# Mutating a minibinder against a bacterial sigma factor

Our target is a sigma factor from Lysinibacillus parviboronicapiens, or possibly one domain of it.

Target sequence: MELETIYITYMNDIYRYLYSLTKNHTLAEDLLQDAFTKAHITLLGQEIQDIKPWLFKVAYYTYIDSTRNLVVRVYTHRFIKWCIITTTH

Starting design, a 92-residue minibinder: QSLPLSPENEAAFEEALRRIDKLAGGKATDAEFEAAIAAIRKLGRNDLVERVKRLRDYARRSASANSPALRVLLRVIKFAIERYRERLAQRQ

In silico complex, binder last:
């Protein structure tokens, strides 16, 4: 399955899930983008057997990180850089 | 809401979506980024303007106007615009 097709297939489901956690459309959209950035980096280097539950896990941990790690949130642009560097091995 | 669904506001949504589609289709020049930013600013979504600015900066640094990562992140912005349009339409 092509990477873009994976995102289109699950984007609305992941958004609704993140909205159910945040009750905030703008925050859910921010988290969706962060989660898909992390997922994209991983999927470039790894084959994931069961995409749907894995993608929901990435979204969940992205949400948890947003609530517990203020240092990462203060450096949002640096967080994207760190995610690219650290999750590609 | 400051952006009711008049013909002018519908045209603003269609222009913003068209500009994002052009960027995602491989026309990610600085001029097209600025046009997309201006169109999204008219929607009142300055948070999305800032995200497009970050993608512009990423495209400049990577010297890549058509990376798969850039296309995916632009489509997330398009998704956000479409959901905003739908929420405003449902309030009418």
């Amino acid at each position: 399955m092509e990477l873009e097709t994976i995102y289109i297939t699950y984007m609305n489901d992941i958004y609704r899930y993140l909205y159910s956690l945040t009750k905030n459309h703008t925050l859910a959209e921010d988290l969706l983008q962060d989660a898909f950035t992390k997922a994209h980096i991983t999927l470039l280097g790894q084959e994931i057997q069961d995409i749907k539950p894995w993608l929901f896990k990435v979204a969940y941990y992205t949400y948890i990180d947003s609530t517990r790690n203020l240092v990462v949130r203060v450096y949002t642009h640096r967080f994207i850089k760190w995610c690219i560097i650290t999750t590609t091995h | 809401q400051s952006l009711p669904l008049s013909p002018e506001n519908e045209a603003a949504f269609e222009e913003a979506l068209r500009r994002i589609d052009k960027l995602a289709g491989g026309k990610a020049t600085d001029a097209e980024f600025e046009a997309a930013i201006a169109a999204i600013r008219k929607l009142g979504r300055n948070d999305l303007v800032e995200r497009v600015k970050r993608l512009r900066d990423y495209a400049r640094r990577s010297a890549s106007a058509n990376s798969p990562a850039l296309r995916v992140l632009l489509r997330v912005i398009k998704f956000a615009i479409e959901r905003y349009r739908e929420r405003l339409a449902q309030r009418q």

Every structure and binding change we discuss comes from a model that scores predicted interfaces, not from measurement.

## 1. Pro68→Ser

We begin with Pro68→Ser, in the binder's fourth helix, and it is predicted to improve binding. The model cannot place the starting design on the target with confidence, but the mutant settles into position, with Ser68 hydrogen bonding to the target's His40. Serine offers a hydroxyl and a backbone NH, both of which proline lacks, so the gain may come from the new bond, a more relaxed backbone, or both. This becomes our working design.

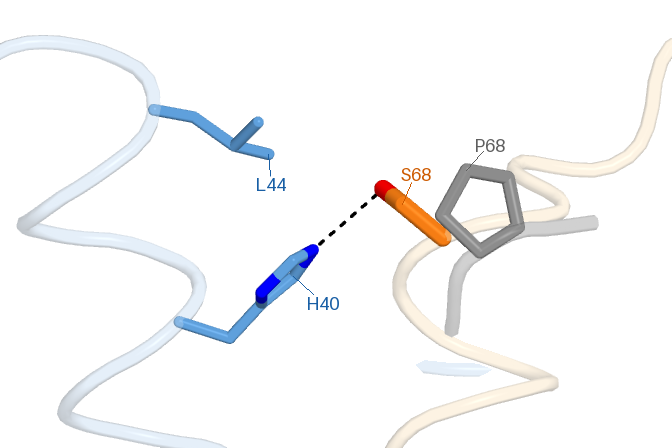
Pro68→Ser near the target's His40 and Leu44, with the old side chain in gray, the new one in orange and target residues in blue. Each close-up shows one of several predicted models, with close polar atoms joined by dashes; only those that persist from model to model count as bonds in the text.

## 2. Arg83→Gln

Farther along helix 4, Arg83→Gln is expected to hurt. Both side chains only graze the target's Asn12, Tyr15 and Glu29, so the contacts do not explain the difference. One possibility is that a positive charge near Glu29 is useful even without a close salt bridge. We keep the arginine.

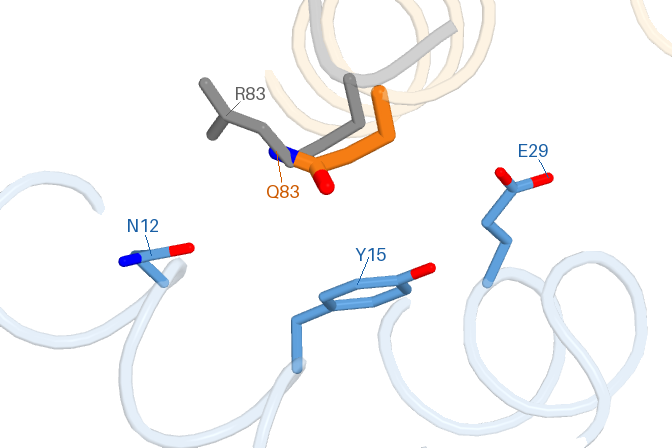
Arg83→Gln beside the target's Asn12, Tyr15 and Glu29.

## 3. Arg51→Tyr, Ala69→Arg and Val72→Ala

Now take three mutations together: Arg51→Tyr, Ala69→Arg and Val72→Ala. This mutant is a far poorer predicted binder, and its placement on the target becomes uncertain.

Consider what it disturbs. Arg51, in helix 3, lies against the target's Glu29 and Asp30, forming a salt bridge with Asp30 and a hydrogen bond to Gln33. In helix 4, Ala69 makes a backbone hydrogen bond with the target's His40, and Val72 rests against its Tyr7 and Phe36. The mutations remove a paired charge, put a long charged chain where a methyl group was, and shrink a hydrophobic contact. Any of these could be responsible, and we carry none forward.

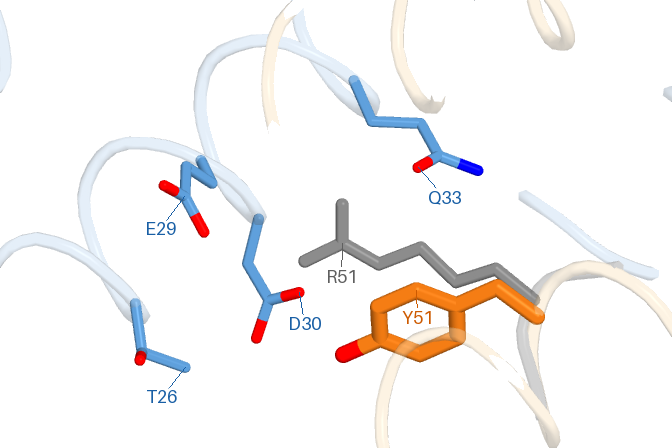
Arg51→Tyr, with the mutant laid onto the earlier design's pose, near the target's Thr26, Glu29, Asp30 and Gln33.

## 4. Phe79→Ile

On its own, Phe79→Ile ranks far worse. In the working design, this helix 4 ring nestles among the target's Met11, Asn12, Tyr15 and Leu32. With isoleucine, the model no longer finds a reliable binding arrangement. Isoleucine is hydrophobic too, but it is smaller and branches close to the backbone, so it probably cannot cover the same surface as a broad, flat ring. Phe79 stays.

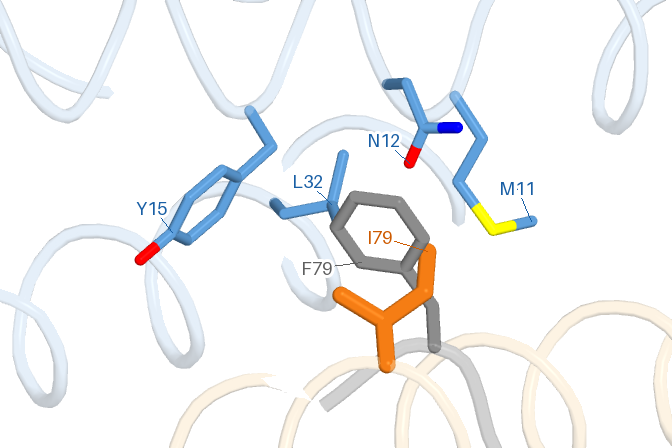
Phe79→Ile among the target's Met11, Asn12, Tyr15 and Leu32.

## 5. Arg51→Gln, Phe79→Tyr and Ala80→Val

The combination of Arg51→Gln, Phe79→Tyr and Ala80→Val is predicted to impair binding severely. No dependable pose emerges, so we can only reason from the old contacts. Glutamine cannot reproduce Arg51's salt bridge to the target's Asp30. Tyrosine preserves the ring at 79 but brings a hydroxyl into a largely nonpolar patch. Valine, less suited to helices than alanine, goes where Ala80 touches the target's Glu29. We cannot divide the blame, and the working design is unchanged.

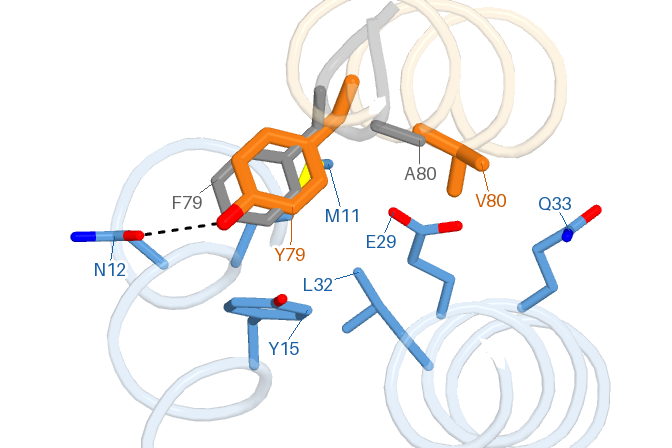
Phe79→Tyr and Ala80→Val facing the target's Met11, Asn12, Tyr15, Glu29, Leu32 and Gln33.

## 6. Arg87→Glu

Here we have a charge reversal, Arg87→Glu, which is inferior by the score. Arg87 sits toward the end of helix 4, where it leans on the target's His25, hydrogen bonds to it, and forms a salt bridge with Glu29. Glutamate would bring a negative charge toward that acidic residue, plausibly turning attraction into repulsion. The model loses confidence in the pose, and we retain Arg87.

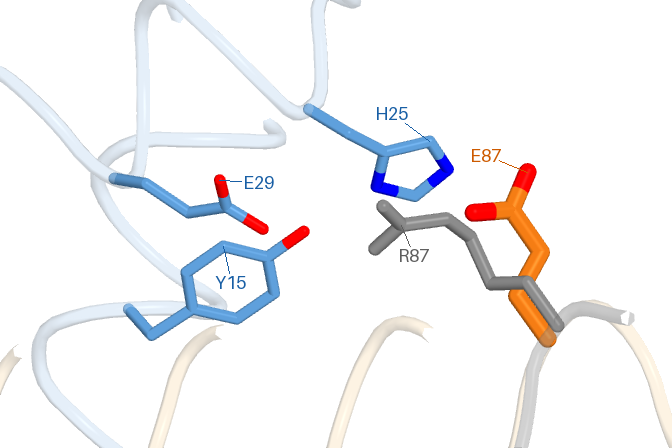
Arg87→Glu near the target's Tyr15, His25 and Glu29.

## 7. Ala80→Leu

Ala80→Leu, tested alone, gives a poorer predicted binder. Leucine touches the target's Glu29 just as alanine does, gaining no new partner for its extra size. Meanwhile, two turns away, the binder's Val72 loses contact with the target's Phe36. Perhaps leucine nudges the helix out of its seat without offering anything in return. Alanine remains for now.

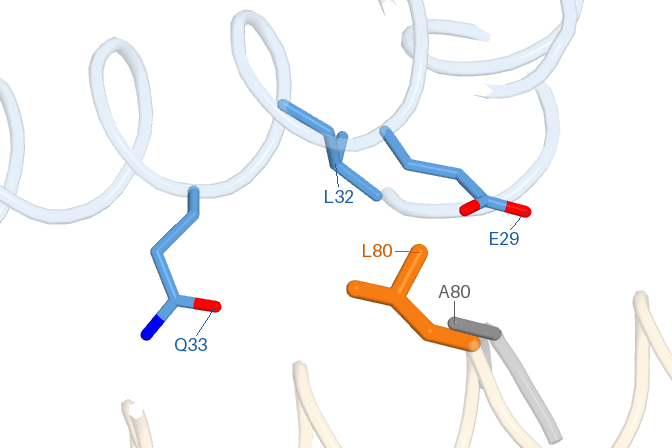
Ala80→Leu alongside the target's Glu29, Leu32 and Gln33.

## 8. Phe79→Leu

We return to position 79 with Phe79→Leu, and this mutation is expected to hurt. The penalty is smaller than with isoleucine, but again the model cannot say reliably where the binder sits. Leucine branches at the same carbon as phenylalanine, which may make it the closer mimic. Still, the two results suggest that the patch formed by the target's Met11, Asn12, Tyr15 and Leu32 needs the ring's size and shape as well as its hydrophobicity. We stay with phenylalanine.

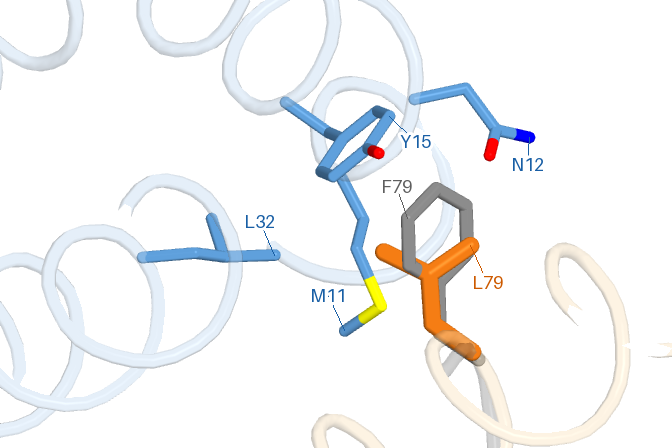
Phe79→Leu against the target's Met11, Asn12, Tyr15 and Leu32.

## 9. Arg87→Asp

With Arg87→Asp, the mutant ranks worse and has no well-defined place on the target. Aspartate is negative and much shorter than arginine, so it is poorly equipped to reach the target's His25 and cannot form a salt bridge with Glu29. Both acids have now fared badly here, which suggests that arginine's charge, its reach or both matter. Arg87 is kept.

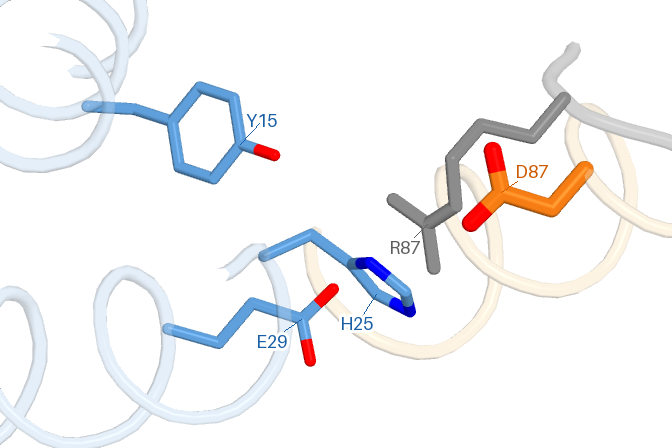
Arg87→Asp with the target's Tyr15, His25 and Glu29.

## 10. Arg51→Gln, Arg54→Tyr and Ala80→Leu

Next come Arg51→Gln, Arg54→Tyr and Ala80→Leu, a set that is far inferior by the score. The predicted docking is unreliable. Arg54, in helix 3, has no consistent target contact to lose, whereas Arg51 gives up the charge that pairs with the target's Asp30. Leu80 is already unfavorable alone, and this larger drop suggests that the helix 3 mutations add to the cost, though we cannot separate them. We set all three aside.

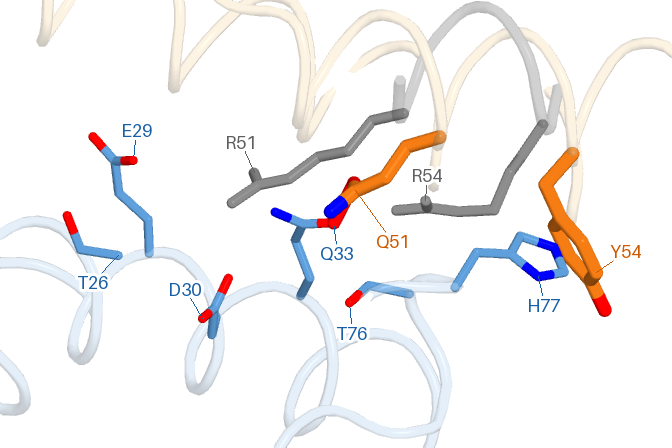
Arg51→Gln and Arg54→Tyr near the target's Thr26, Glu29, Asp30, Gln33, Thr76 and His77.

## 11. Arg51→Asn, Leu55→Ile and Phe79→Tyr

Put Arg51→Asn, Leu55→Ile and Phe79→Tyr together, and the result is expected to hurt a great deal. Once more the binder's position is unresolved. Leu55, in helix 3, makes no lasting contact with the target, so suspicion falls more naturally on the other two sites. Asparagine is short and neutral where arginine reaches the target's Asp30 and Gln33, and tyrosine's hydroxyl may fit poorly near its Met11 and Leu32. Neither idea is tested separately, and the working design stands.

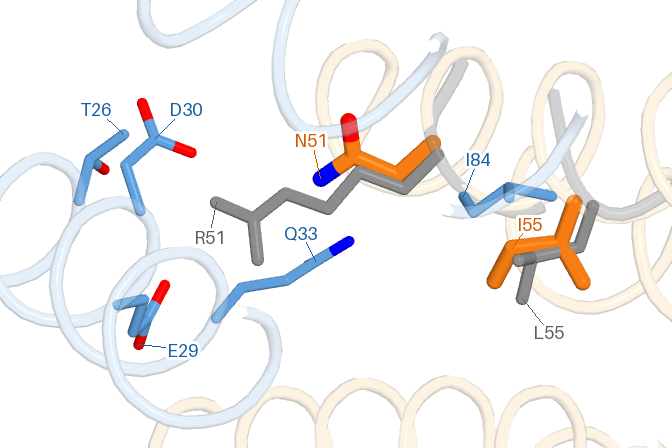
Arg51→Asn and Leu55→Ile, with the mutant laid onto the earlier design's pose, near the target's Thr26, Glu29, Asp30, Gln33 and Ile84.

## 12. Leu55→Pro

The single mutation Leu55→Pro leaves predicted binding about the same. Neither residue engages the target consistently. Nearby, the binder's Arg51 gains a salt bridge to the target's Glu29, and Arg54 a hydrogen bond to its Gln33. Proline usually strains a helix, which might offset these gains, but the contacts alone do not explain the tie. We continue with leucine.

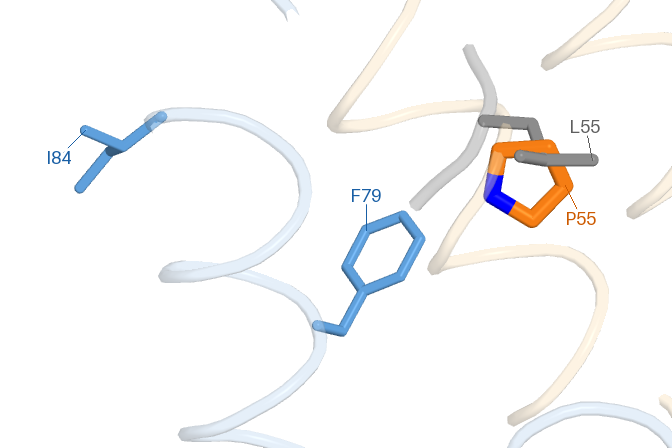
The binder's Leu55→Pro with the target's Phe79 and Ile84.

## 13. Arg75→His

Back in helix 4, Arg75→His ranks better. Arginine forms a salt bridge with the target's Glu4 and rests on Ile8. Histidine hydrogen bonds to Glu4 instead and lies against both Glu4 and Ile8. Notice that giving up a salt bridge need not be costly: a compact ring may fit this spot more snugly than a long, flexible chain, while still giving the acid a polar partner. His75 joins Ser68 in the working design.

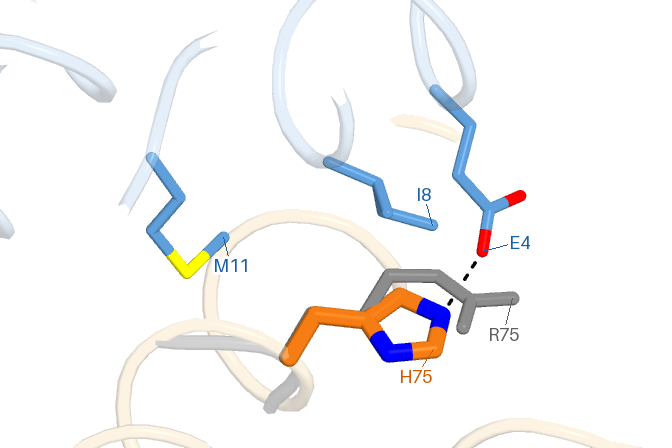
Arg75→His next to the target's Glu4, Ile8 and Met11.

## 14. Ala69→Phe, Leu73→His and Ala80→Phe

This mutant places three rings along helix 4, through Ala69→Phe, Leu73→His and Ala80→Phe. It is a better predicted binder.

Phe69 lies against the target's His40, as alanine does before it. Leu73 touches the target's Gln33, whereas His73 contacts Thr37 and hydrogen bonds to it. Phe80 keeps the contact with the target's Glu29 and also reaches Leu32. The pose shifts, and some packing is lost: binder Arg51 with target Asp30, Val72 with Phe36, and Val76 with Leu32.

Remember that leucine at 80 ranks worse, so size alone cannot be the rule. A flat ring may suit that site better, or its companions may supply the gain. All three mutations go forward, with no individual credit.

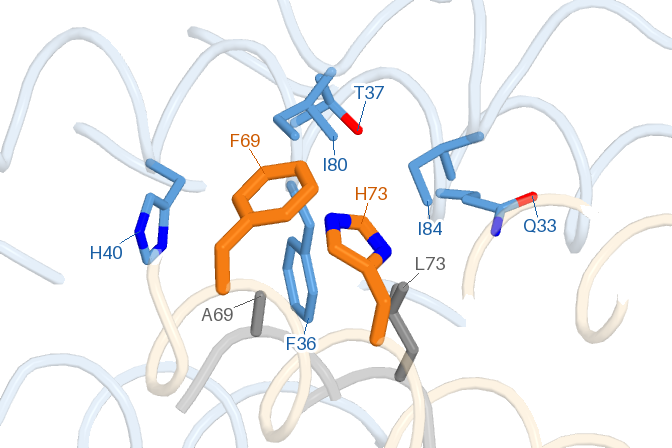
Leu73→His and Ala69→Phe with the target's Gln33, Phe36, Thr37, His40, Ile80 and Ile84.

## 15. Arg51→Asn, Tyr58→Ile and Phe79→Glu

Now consider Arg51→Asn, Tyr58→Ile and Phe79→Glu, which together are predicted to impair binding sharply. The model cannot settle on a pose. Asparagine forfeits the salt bridge to the target's Asp30, and isoleucine replaces a helix 3 ring that rests on the target's Cys83. Glutamate puts a charge where Phe79 meets the target's Met11, Asn12, Tyr15 and Leu32. Since even hydrophobic substitutes fare badly there, Glu79 is a likely contributor, although it is not isolated. We discard the set.

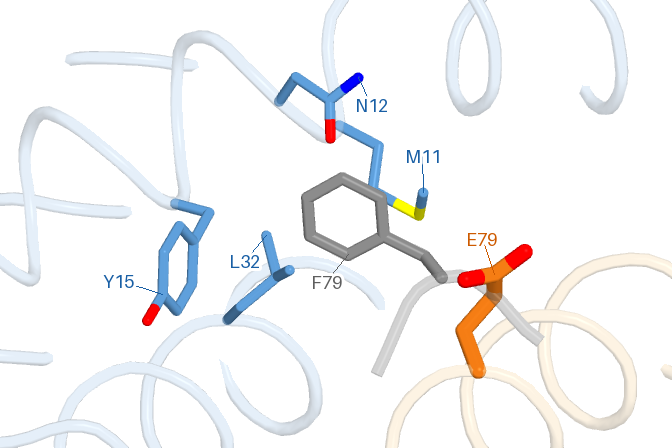
Phe79→Glu amid the target's Met11, Asn12, Tyr15 and Leu32.

## 16. Glu32→Thr, Val72→Leu and Val76→Leu

The mutant carrying Glu32→Thr, Val72→Leu and Val76→Leu is superior by the score. Binder position 32, in helix 2, has no steady contact with the target before or after.

In helix 4, Val72 touches the target's Glu4 and Tyr7, while Leu72 reaches Tyr7, Phe36 and His40. Val76 touches the target's Met11 and Phe36, while Leu76 meets Met11, Leu32 and Gln33. Elsewhere, the binder's His73 gains packing against the target's Gln33, Arg51 loses its own, and Arg54 parts from the target's Cys83.

Leucine is longer than valine and more comfortable in a helix, and these two restore contacts lost when the pose shifted. That is a plausible explanation, though no mutation is tested alone. We adopt all three.

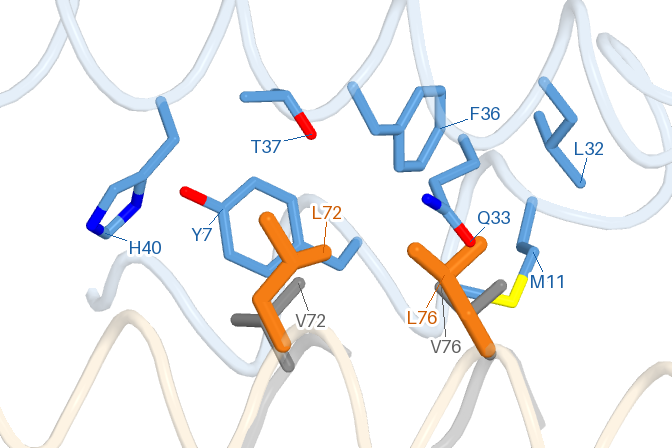
Val72→Leu and Val76→Leu facing the target's Tyr7, Met11, Leu32, Gln33, Phe36, Thr37 and His40.

## What this target wants from a binder

Mutant 16 is the best design overall. It ranks far better than the start and has a confidently predicted interface. It carries Glu32→Thr, Pro68→Ser, Ala69→Phe, Val72→Leu, Leu73→His, Arg75→His, Val76→Leu and Ala80→Phe.

Final design: QSLPLSPENEAAFEEALRRIDKLAGGKATDATFEAAIAAIRKLGRNDLVERVKRLRDYARRSASANSSFLRLHLHLIKFFIERYRERLAQRQ

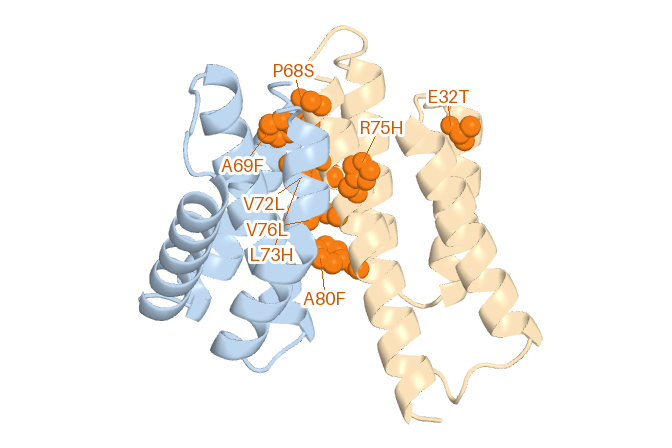
The whole final complex, with the target in pale blue, the binder in pale orange and side chains that differ from the start as orange spheres.

The predictions favor a binder that lays helix 4 across the target's helices, with a hydrophobic center. Phe79 has the clearest support, covering the target's Met11, Asn12, Tyr15 and Leu32. Leucines at 72 and 76 extend that center toward the target's Tyr7 and Phe36 and around its Leu32. Phe69 lies over the target's Thr37, His40 and Ile41, His73 against its Gln33, and Phe80 against its Glu29 and Leu32. These five additions are supported only in groups.

Around the center, the model prefers well-placed polar partners: Ser68 for the target's His40, His75 for its Glu4, Arg83 beside its Tyr15, and Arg87 for its His25 and Glu29. The binder's Arg45, Arg51 and Arg71 form salt bridges with the target's Glu29, Asp30 and Glu4, respectively, while Arg54 and Tyr58 rest on its Thr86 and Ile85. One possible weakness remains untested: the binder's Asp47 sits close to the like-charged Glu29.

The predictions argue against proline at 68, aliphatic replacements for Phe79, leucine at 80, glutamine at 83 and acids at 87. Every mutant that replaces Arg51 also ranks far worse, always alongside other mutations, so keeping it is the cautious choice. Overall, they favor side chains shaped to fill the hydrophobic center, bordered by hydrogen bonds and positive charges that meet the target's acids.